# Minibinder variants against a CYTH domain-containing protein

The target was a CYTH domain-containing protein from Acidimicrobiia.

Target sequence: MEDRRPGSGRYARLEREQRWVLDSVPTEARPRAEIVDRYLLGTRLRLRRMTSSDGLVLKLGQKVRVEATDPERVMVTSIYLSPEEFDVLATLPAAEIAKSRFVLPWGTGALAVDRFHGRLRGLVLAEIELGADDELLDPPPFARADVTHDDRYSGGELASATASEIAALLQRWI

Starting binder sequence: MTEEEKEKERKRRKFNIKSYLDGIKQLYNDIKDNPDESDEDFEGIINMIIEFAKKIGEEYEELKKL

The predicted pose of the binder on its target:
Amino acid sequence: MEDRRPGSGRYARLEREQRWVLDSVPTEARPRAEIVDRYLLGTRLRLRRMTSSDGLVLKLGQKVRVEATDPERVMVTSIYLSPEEFDVLATLPAAEIAKSRFVLPWGTGALAVDRFHGRLRGLVLAEIELGADDELLDPPPFARADVTHDDRYSGGELASATASEIAALLQRWI
Amino acid sequence: MTEEEKEKERKRRKFNIKSYLDGIKQLYNDIKDNPDESDEDFEGIINMIIEFAKKIGEEYEELKKL
């Protein structure tokens, strides 16, 4: 019998990432997109609008950790949405994040570098996708800290963080 | 194209326009809130705003045909 639980769907894919905190967006990184994420309260669901020169991407995502204590490896399911579907889901209670995404070629892949807006202004995070069996990468020279296993920097945690929690996170590198 | 299909397409085009406008607002706030920005940062933000404005123009031209 097929296991029908979150993260076990036909379209779920393993995603493995390293993440770092940066002081600023590296000068060679190129602007890619403006992102608004709505983390639907009480769920593992994220509603994303990504706006770029290539168009709009509207999607509903779900992330489920392969092992509860390992944020590096998650099963990700994504469903692309029409504007009508997006508008219906956008009525649900959510915590919102806004960020500008930059891209920087790195090794054989690329860093996604996010500069956060609003309540999270001052936070810059880089992430890179790894293959399932790849060795971990050394930190980029401009990285301040490896936060791959620090849950406070996950999107859902950042979206719901209080002002004092955010101040504490930002104060560590200033 | 039926009237029902035209109305759905009209709503989609308006949604796209509003999305790009929101993106421009996000980029404007980045300028407004960053008094120590480099010339390169400023140029990058302005270029993205210009690209979003071009997208709005394209969507509006299609909207006018409906």

All structures and effects on binding described here were computed, and none was measured.

## S19Q, D22E, D30L and G44L

Predicted binding fell sharply with S19Q, D22E, D30L and G44L, and the variant could not be placed reliably on the target. In the starting baseline, helix 1 residues S19, D22 and D30 had met target L56, R49 and R115 respectively, the aspartates through salt bridges. G44 in helix 2 had grazed target P31. Leucine cannot form a salt bridge and needs more room than glycine, so either leucine may have contributed.

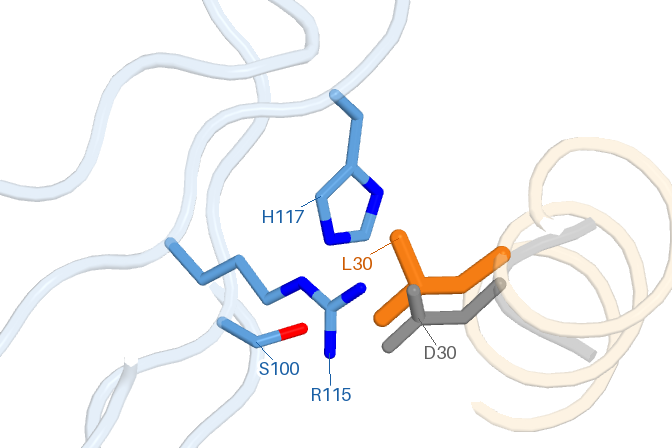
D30L beside target S100, R115 and H117, with the old side chain gray, the new one orange and target residues blue. Throughout, dashed lines are the polar contacts of just the one model drawn; the text counts only contacts that most of the models share.

## F15R, Q26N, M48R and A53S

Combining F15R, Q26N, M48R and A53S greatly reduced predicted binding and left no trustworthy pose. F15 in helix 1 had rested against target L56, L58, P83, F86 and D87, a mostly hydrophobic patch that probably suits arginine poorly. The swaps also shortened Q26, a hydrogen-bond partner of target E34, and put a positive charge where M48 had met target P31 and R32. A53 had made no lasting contact.

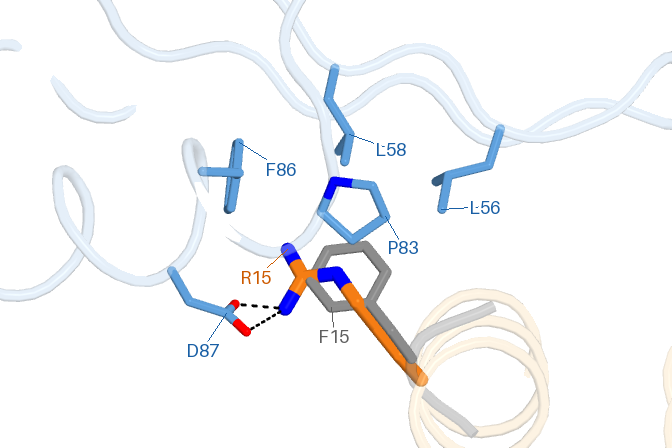
F15R with target L56, L58, P83, F86 and D87.

## G23L

G23L alone caused a large drop in predicted binding, with no dependable model of the complex. This helix 1 glycine had only brushed target E34. Its lack of a side chain probably let the helix lie close to the target's strands, where leucine would not fit.

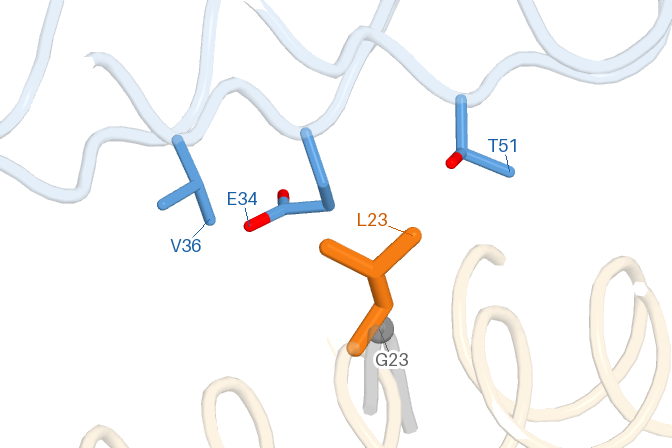
G23L near target E34, V36 and T51.

## Y20K, D33S, F52L and K55E

With Y20K, D33S, F52L and K55E, predicted binding was strongly reduced and the binder's position became uncertain. Y20 had lain against target T51 and G55, and F52 against target E34, T51 and S52. D33 had contacted target R121, while K55 had skimmed the target loop from S53 to G55. Removing both aromatic rings may have undermined the packing around target T51.

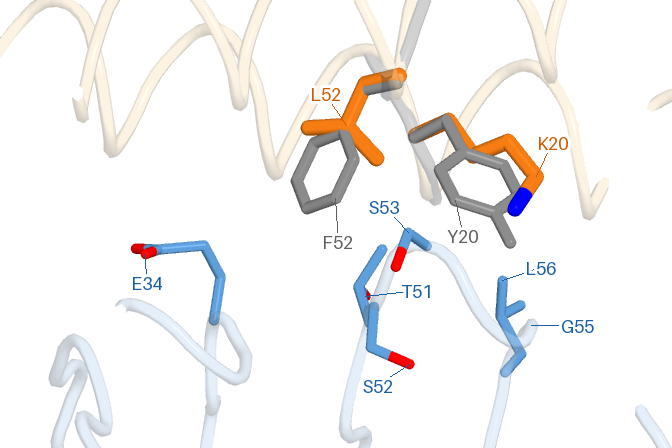
Y20K and F52L laid onto the earlier design's pose, with target E34, T51, S52, S53, G55 and L56.

## F15K, Q26F, N34D and F52L

The variant carrying F15K, Q26F, N34D and F52L showed much weaker predicted binding and no reliable pose. It put a charge at the hydrophobic F15 site and removed the amide through which Q26 had bonded to target E34 and the target K99 backbone. It also shrank F52 and made loop residue N34, lightly touching target R121, acidic. The individual effects could not be separated.

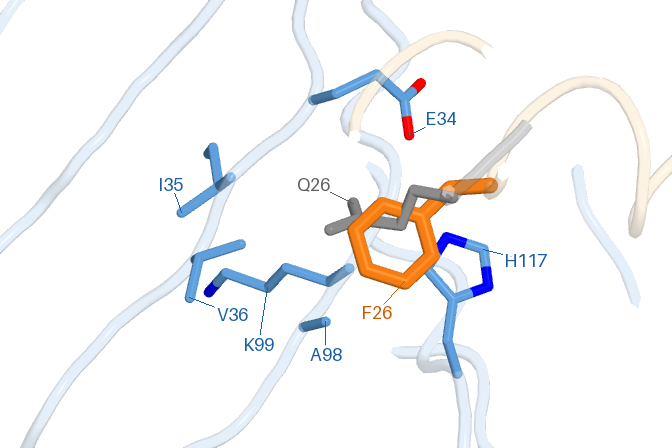
Q26F among target E34, I35, V36, A98, K99 and H117.

## D30N and E51Q

Predicted binding was essentially unchanged by D30N and E51Q, so the baseline stayed. N30 traded the salt bridge with target R115 for hydrogen bonds to target S100 and R115, and still lay against target H117. Q51 in helix 2 touched target S53 as E51 had. Neither negative charge appeared essential when a similarly sized amide took its place.

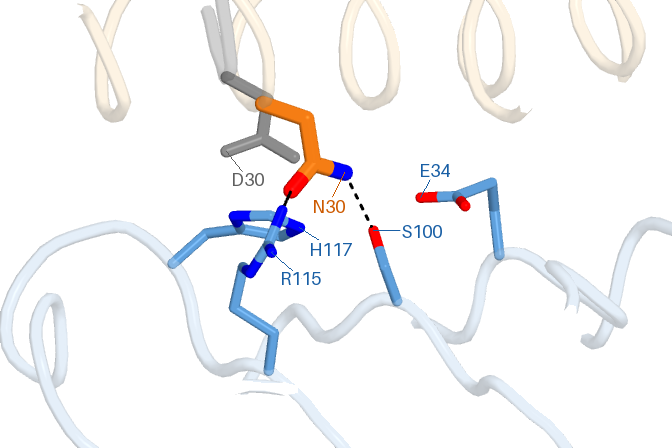
D30N with target E34, S100, R115 and H117.

## R12E, F15K, Q26R and I49L

R12E, F15K, Q26R and I49L together reduced predicted binding severely, and no convincing complex emerged. R12 in helix 1 had leaned on target P83, while I49 had made no steady contact. Glutamate at position 12 may have been repelled by nearby target E84, and the variant again lost both the F15 ring and the Q26 amide.

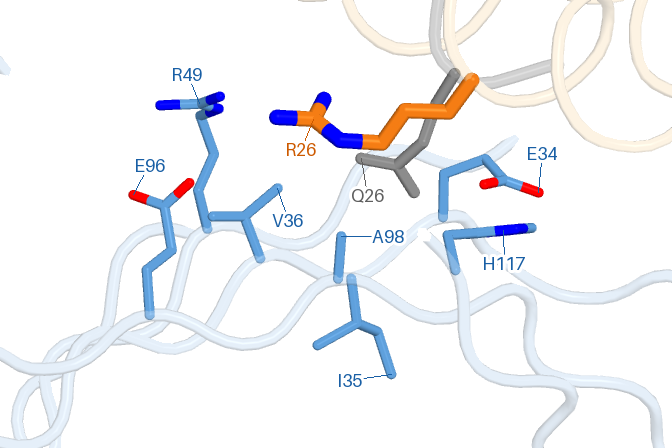
Q26R near target E34, I35, V36, R49, E96, A98 and H117.

## L27A

L27A improved predicted binding and became the baseline. Like leucine, the helix 1 alanine touched target E34. Binder Q26 now also packed against that glutamate, N16 reached target L56, and R12 formed a salt bridge with target E84, although some contacts, including F15 with target L56, disappeared. The smaller side chain may have let the helix settle more comfortably over the target's strands.

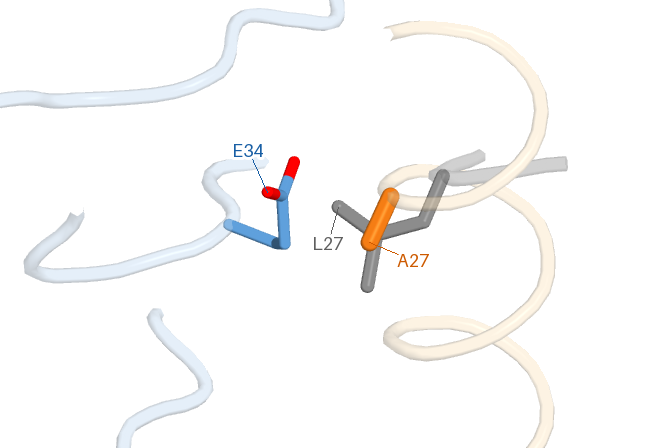
L27A beside target E34.

## D33W and N34G

Predicted binding dropped steeply after D33W and N34G. At the end of helix 1, W33 still lay against target R121 but could not keep the aspartate's salt bridge. G34 lost the contact that N34 had made with target R115, and binder D30 ended up near the like-charged target E34. Tryptophan's bulk or a more flexible loop may have disturbed this edge of the interface.

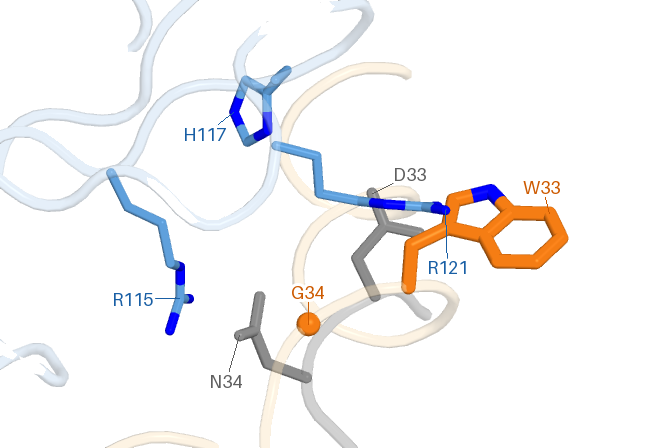
D33W and N34G with target R115, H117 and R121.

## Q26F, A27L, M48L and F52L

Swapping in Q26F, A27L, M48L and F52L reduced predicted binding. F26 packed against target E34, V36, A98 and H117, but gave up the hydrogen bonds to target E34 and the backbone of target I35 and K99. In helix 2, L48 and L52 both lost contact with target E34. The added packing apparently did not compensate, and A27L also reversed the earlier beneficial swap.

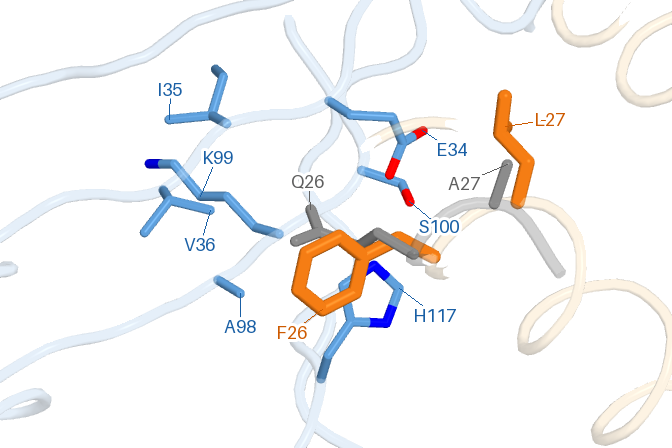
Q26F and A27L among target E34, I35, V36, A98, K99, S100 and H117.

## K18R and D41N

The pair K18R and D41N improved predicted binding and was carried forward. Neither lysine nor arginine at position 18 held a steady contact. In helix 2, D41 had grazed target T27 and A29, whereas N41 lightly touched more of that loop as well as target F102. Binder S38 also came to rest on target T27. A neutral amide may suit this loop better than a carboxylate, though neither swap was tested alone.

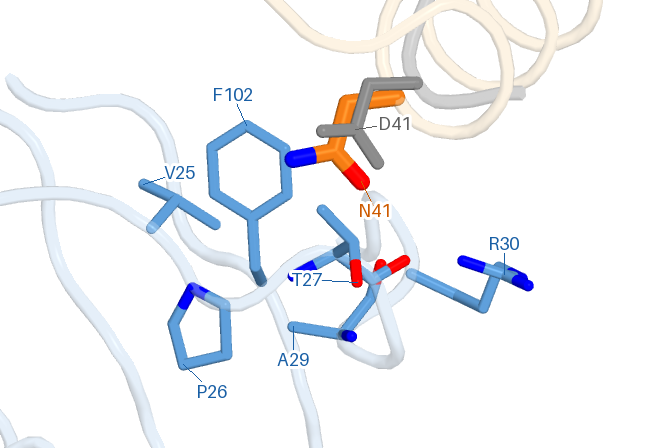
D41N near target V25, P26, T27, A29, R30 and F102.

## S19Y, Q26S, A27N and F52L

Predicted binding was reduced by S19Y, Q26S, A27N and F52L. S19 had touched target L56, but the larger Y19 also reached target E34, V36, R49 and T51, and N27 hydrogen-bonded to target E34 and S100. However, S26 lost the glutamine's hydrogen bonds, and L52 left target T51 and S52. The binder shifted, taking F15 away from target L58, P83 and F86, which may have outweighed the new contacts.

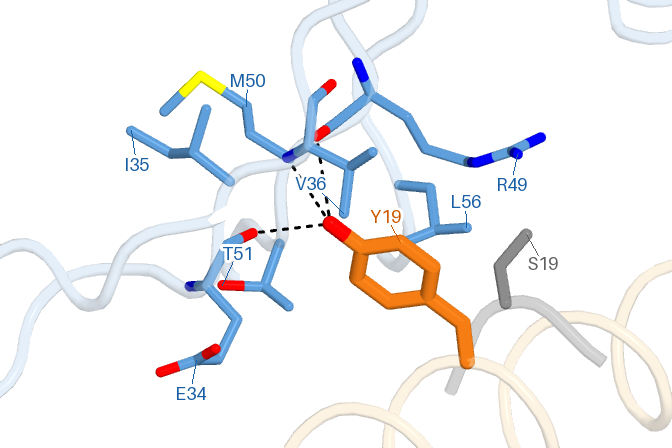
S19Y with target E34, I35, V36, R49, M50, T51 and L56.

## E37M, I45T, E51D and Y60L

E37M, I45T, E51D and Y60L improved predicted binding, making this variant the baseline. The shorter D51 added a hydrogen bond to target S53. Elsewhere, R18 formed a salt bridge with target D87, S19 bonded to target R49, and F15 regained target L56. These gains may have offset the lost salt bridge between loop residue E37 and target R115, and the looser contact of T45 with target F102. Position 60 had no steady contact before or after.

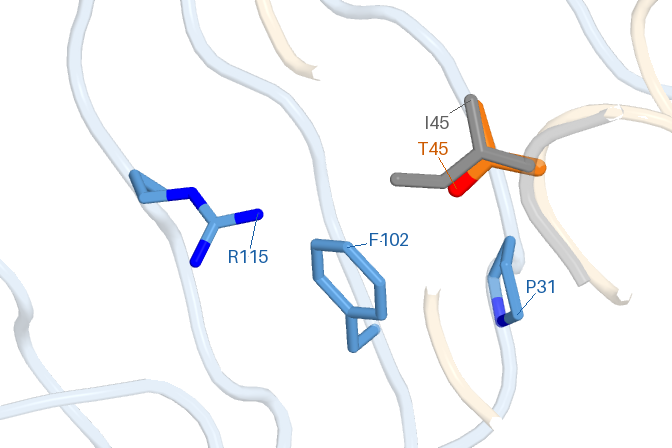
I45T beside target P31, F102 and R115.

## D33A

D33A left predicted binding about the same and was not kept. Alanine lost the salt bridge to target R121 and only grazed that residue. This peripheral charge pair therefore seemed to contribute little, suggesting that its loss alone did not explain the drop with D33W and N34G.

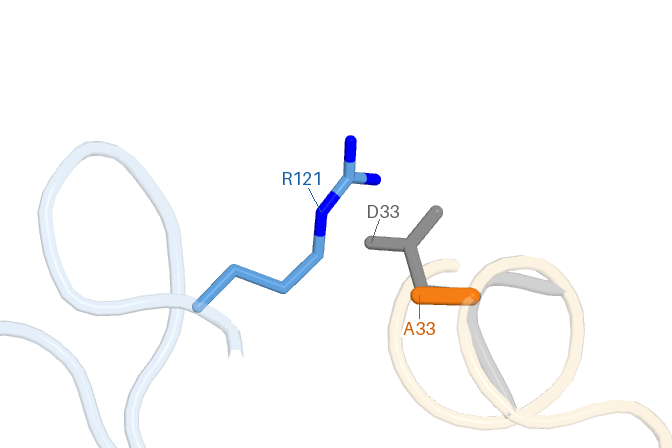
D33A next to target R121.

## D22E

There was little change in predicted binding with D22E, and the baseline retained aspartate. The longer glutamate lost the salt bridge to target R49, and binder S19 lost its hydrogen bond to the same arginine. These polar contacts appeared dispensable, perhaps because water could replace them.

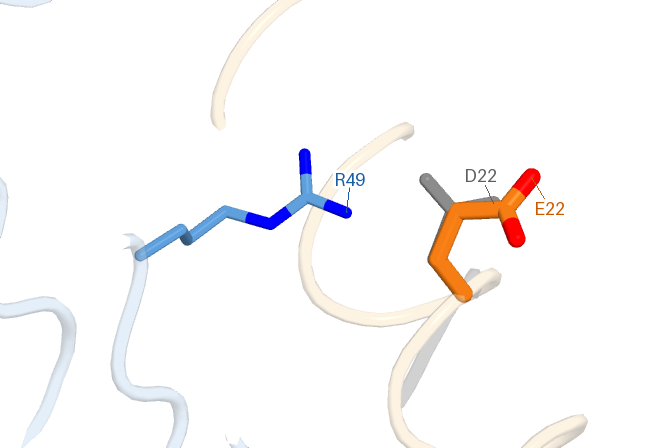
D22E next to target R49.

## S19N, D30Q, S38N and D51H

A large reduction in predicted binding followed S19N, D30Q, S38N and D51H. N19 kept the serine's contacts, and Q30 replaced a salt bridge with hydrogen bonds to target S100, R115 and H117. N38 lost the hydrogen bond to the target T27 backbone, while H51 bonded to the backbone of target S53. All the new side chains were larger, but the contacts did not explain so steep a fall.

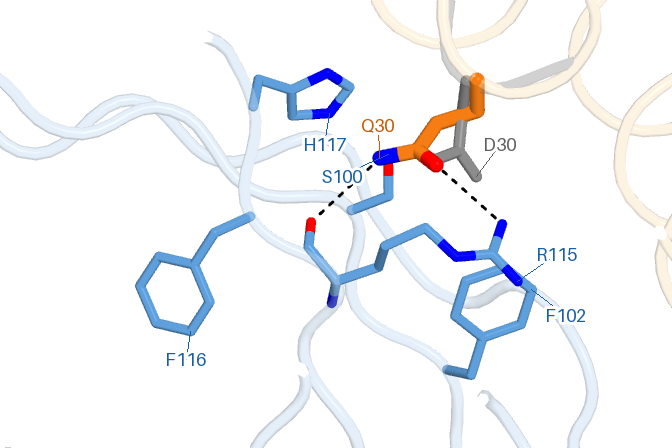
D30Q among target S100, F102, R115, F116 and H117.

## Y20Q and N41W

Y20Q with N41W markedly reduced predicted binding. Y20 had packed against target T51 and L56, whereas Q20 scarcely reached target T51. In this baseline, N41 had hydrogen-bonded to the backbone of target P26, T27 and A29. W41 exchanged those bonds for packing against target V25, P31, F102 and R115. Losing the tyrosine ring, the loop-binding amide or both probably accounted for the result.

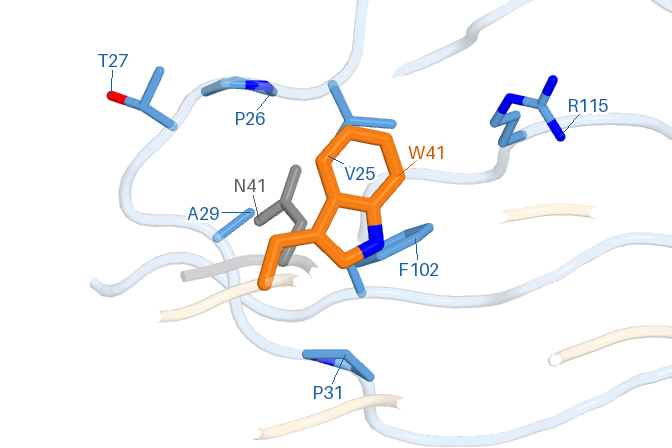
N41W with target V25, P26, T27, A29, P31, F102 and R115.

## D30F, D33G, E40Y and F52L

Predicted binding declined with D30F, D33G, E40Y and F52L, so the baseline stood. F30 packed against target V25, F102 and R115, while G33 bonded through its backbone to target R115, and both salt bridges were gone. Y40 in helix 2 moved from target T27 to target E28, A29 and R30, and L52 lost target E34. Binder R18 also parted from target D87, suggesting that the new packing came at a cost elsewhere.

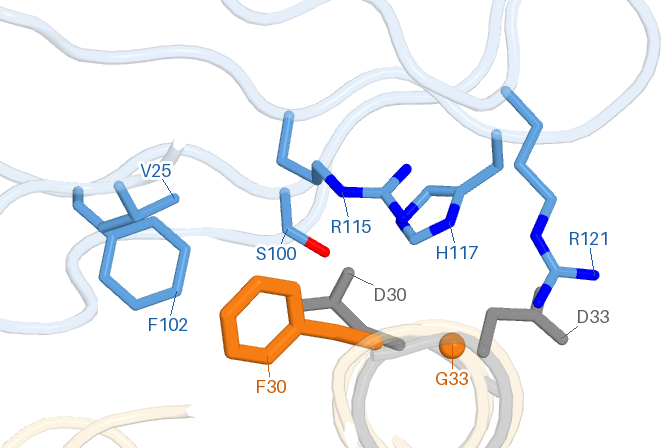
D30F and D33G near target V25, S100, F102, R115, H117 and R121.

## The final design

The best design carried K18R, L27A, E37M, D41N, I45T, E51D and Y60L. Its interface was modelled confidently, and its predicted binding was greatly improved over the start.

Final binder sequence: MTEEEKEKERKRRKFNIRSYLDGIKQAYNDIKDNPDMSDENFEGTINMIIDFAKKIGEELEELKKL

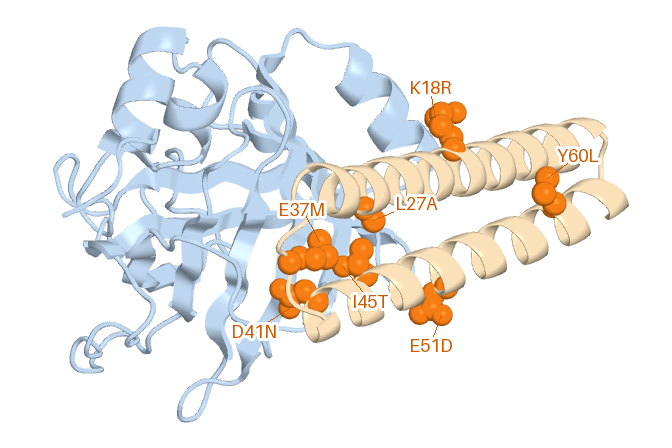
The final complex, with the target pale blue, the binder pale orange and side chains that differ from the start as orange spheres.

## What the predictions favored

The predictions favored small side chains where helix 1 crossed target E34. Glycine at binder position 23 and alanine at 27 each outperformed leucine in a single swap.

They also favored aromatic packing, with binder F15 on the target's L56, L58, P83 and F86 patch and binder Y20 and F52 around target T51. Amides suited exposed target backbone, with binder Q26 at target I35 and K99, and binder N41 at the target loop from P26 to A29. Every variant that replaced one of these residues lost predicted binding, though always alongside other swaps.

Short polar side chains fitted binder positions 19, 30, 38 and 51, while the salt bridges from positions 22, 30 and 33 seemed individually optional. The models argued against a positive charge at position 15, bulk at 23 or 27, and trading the hydrogen bonds of 26 or 41 for aromatic packing.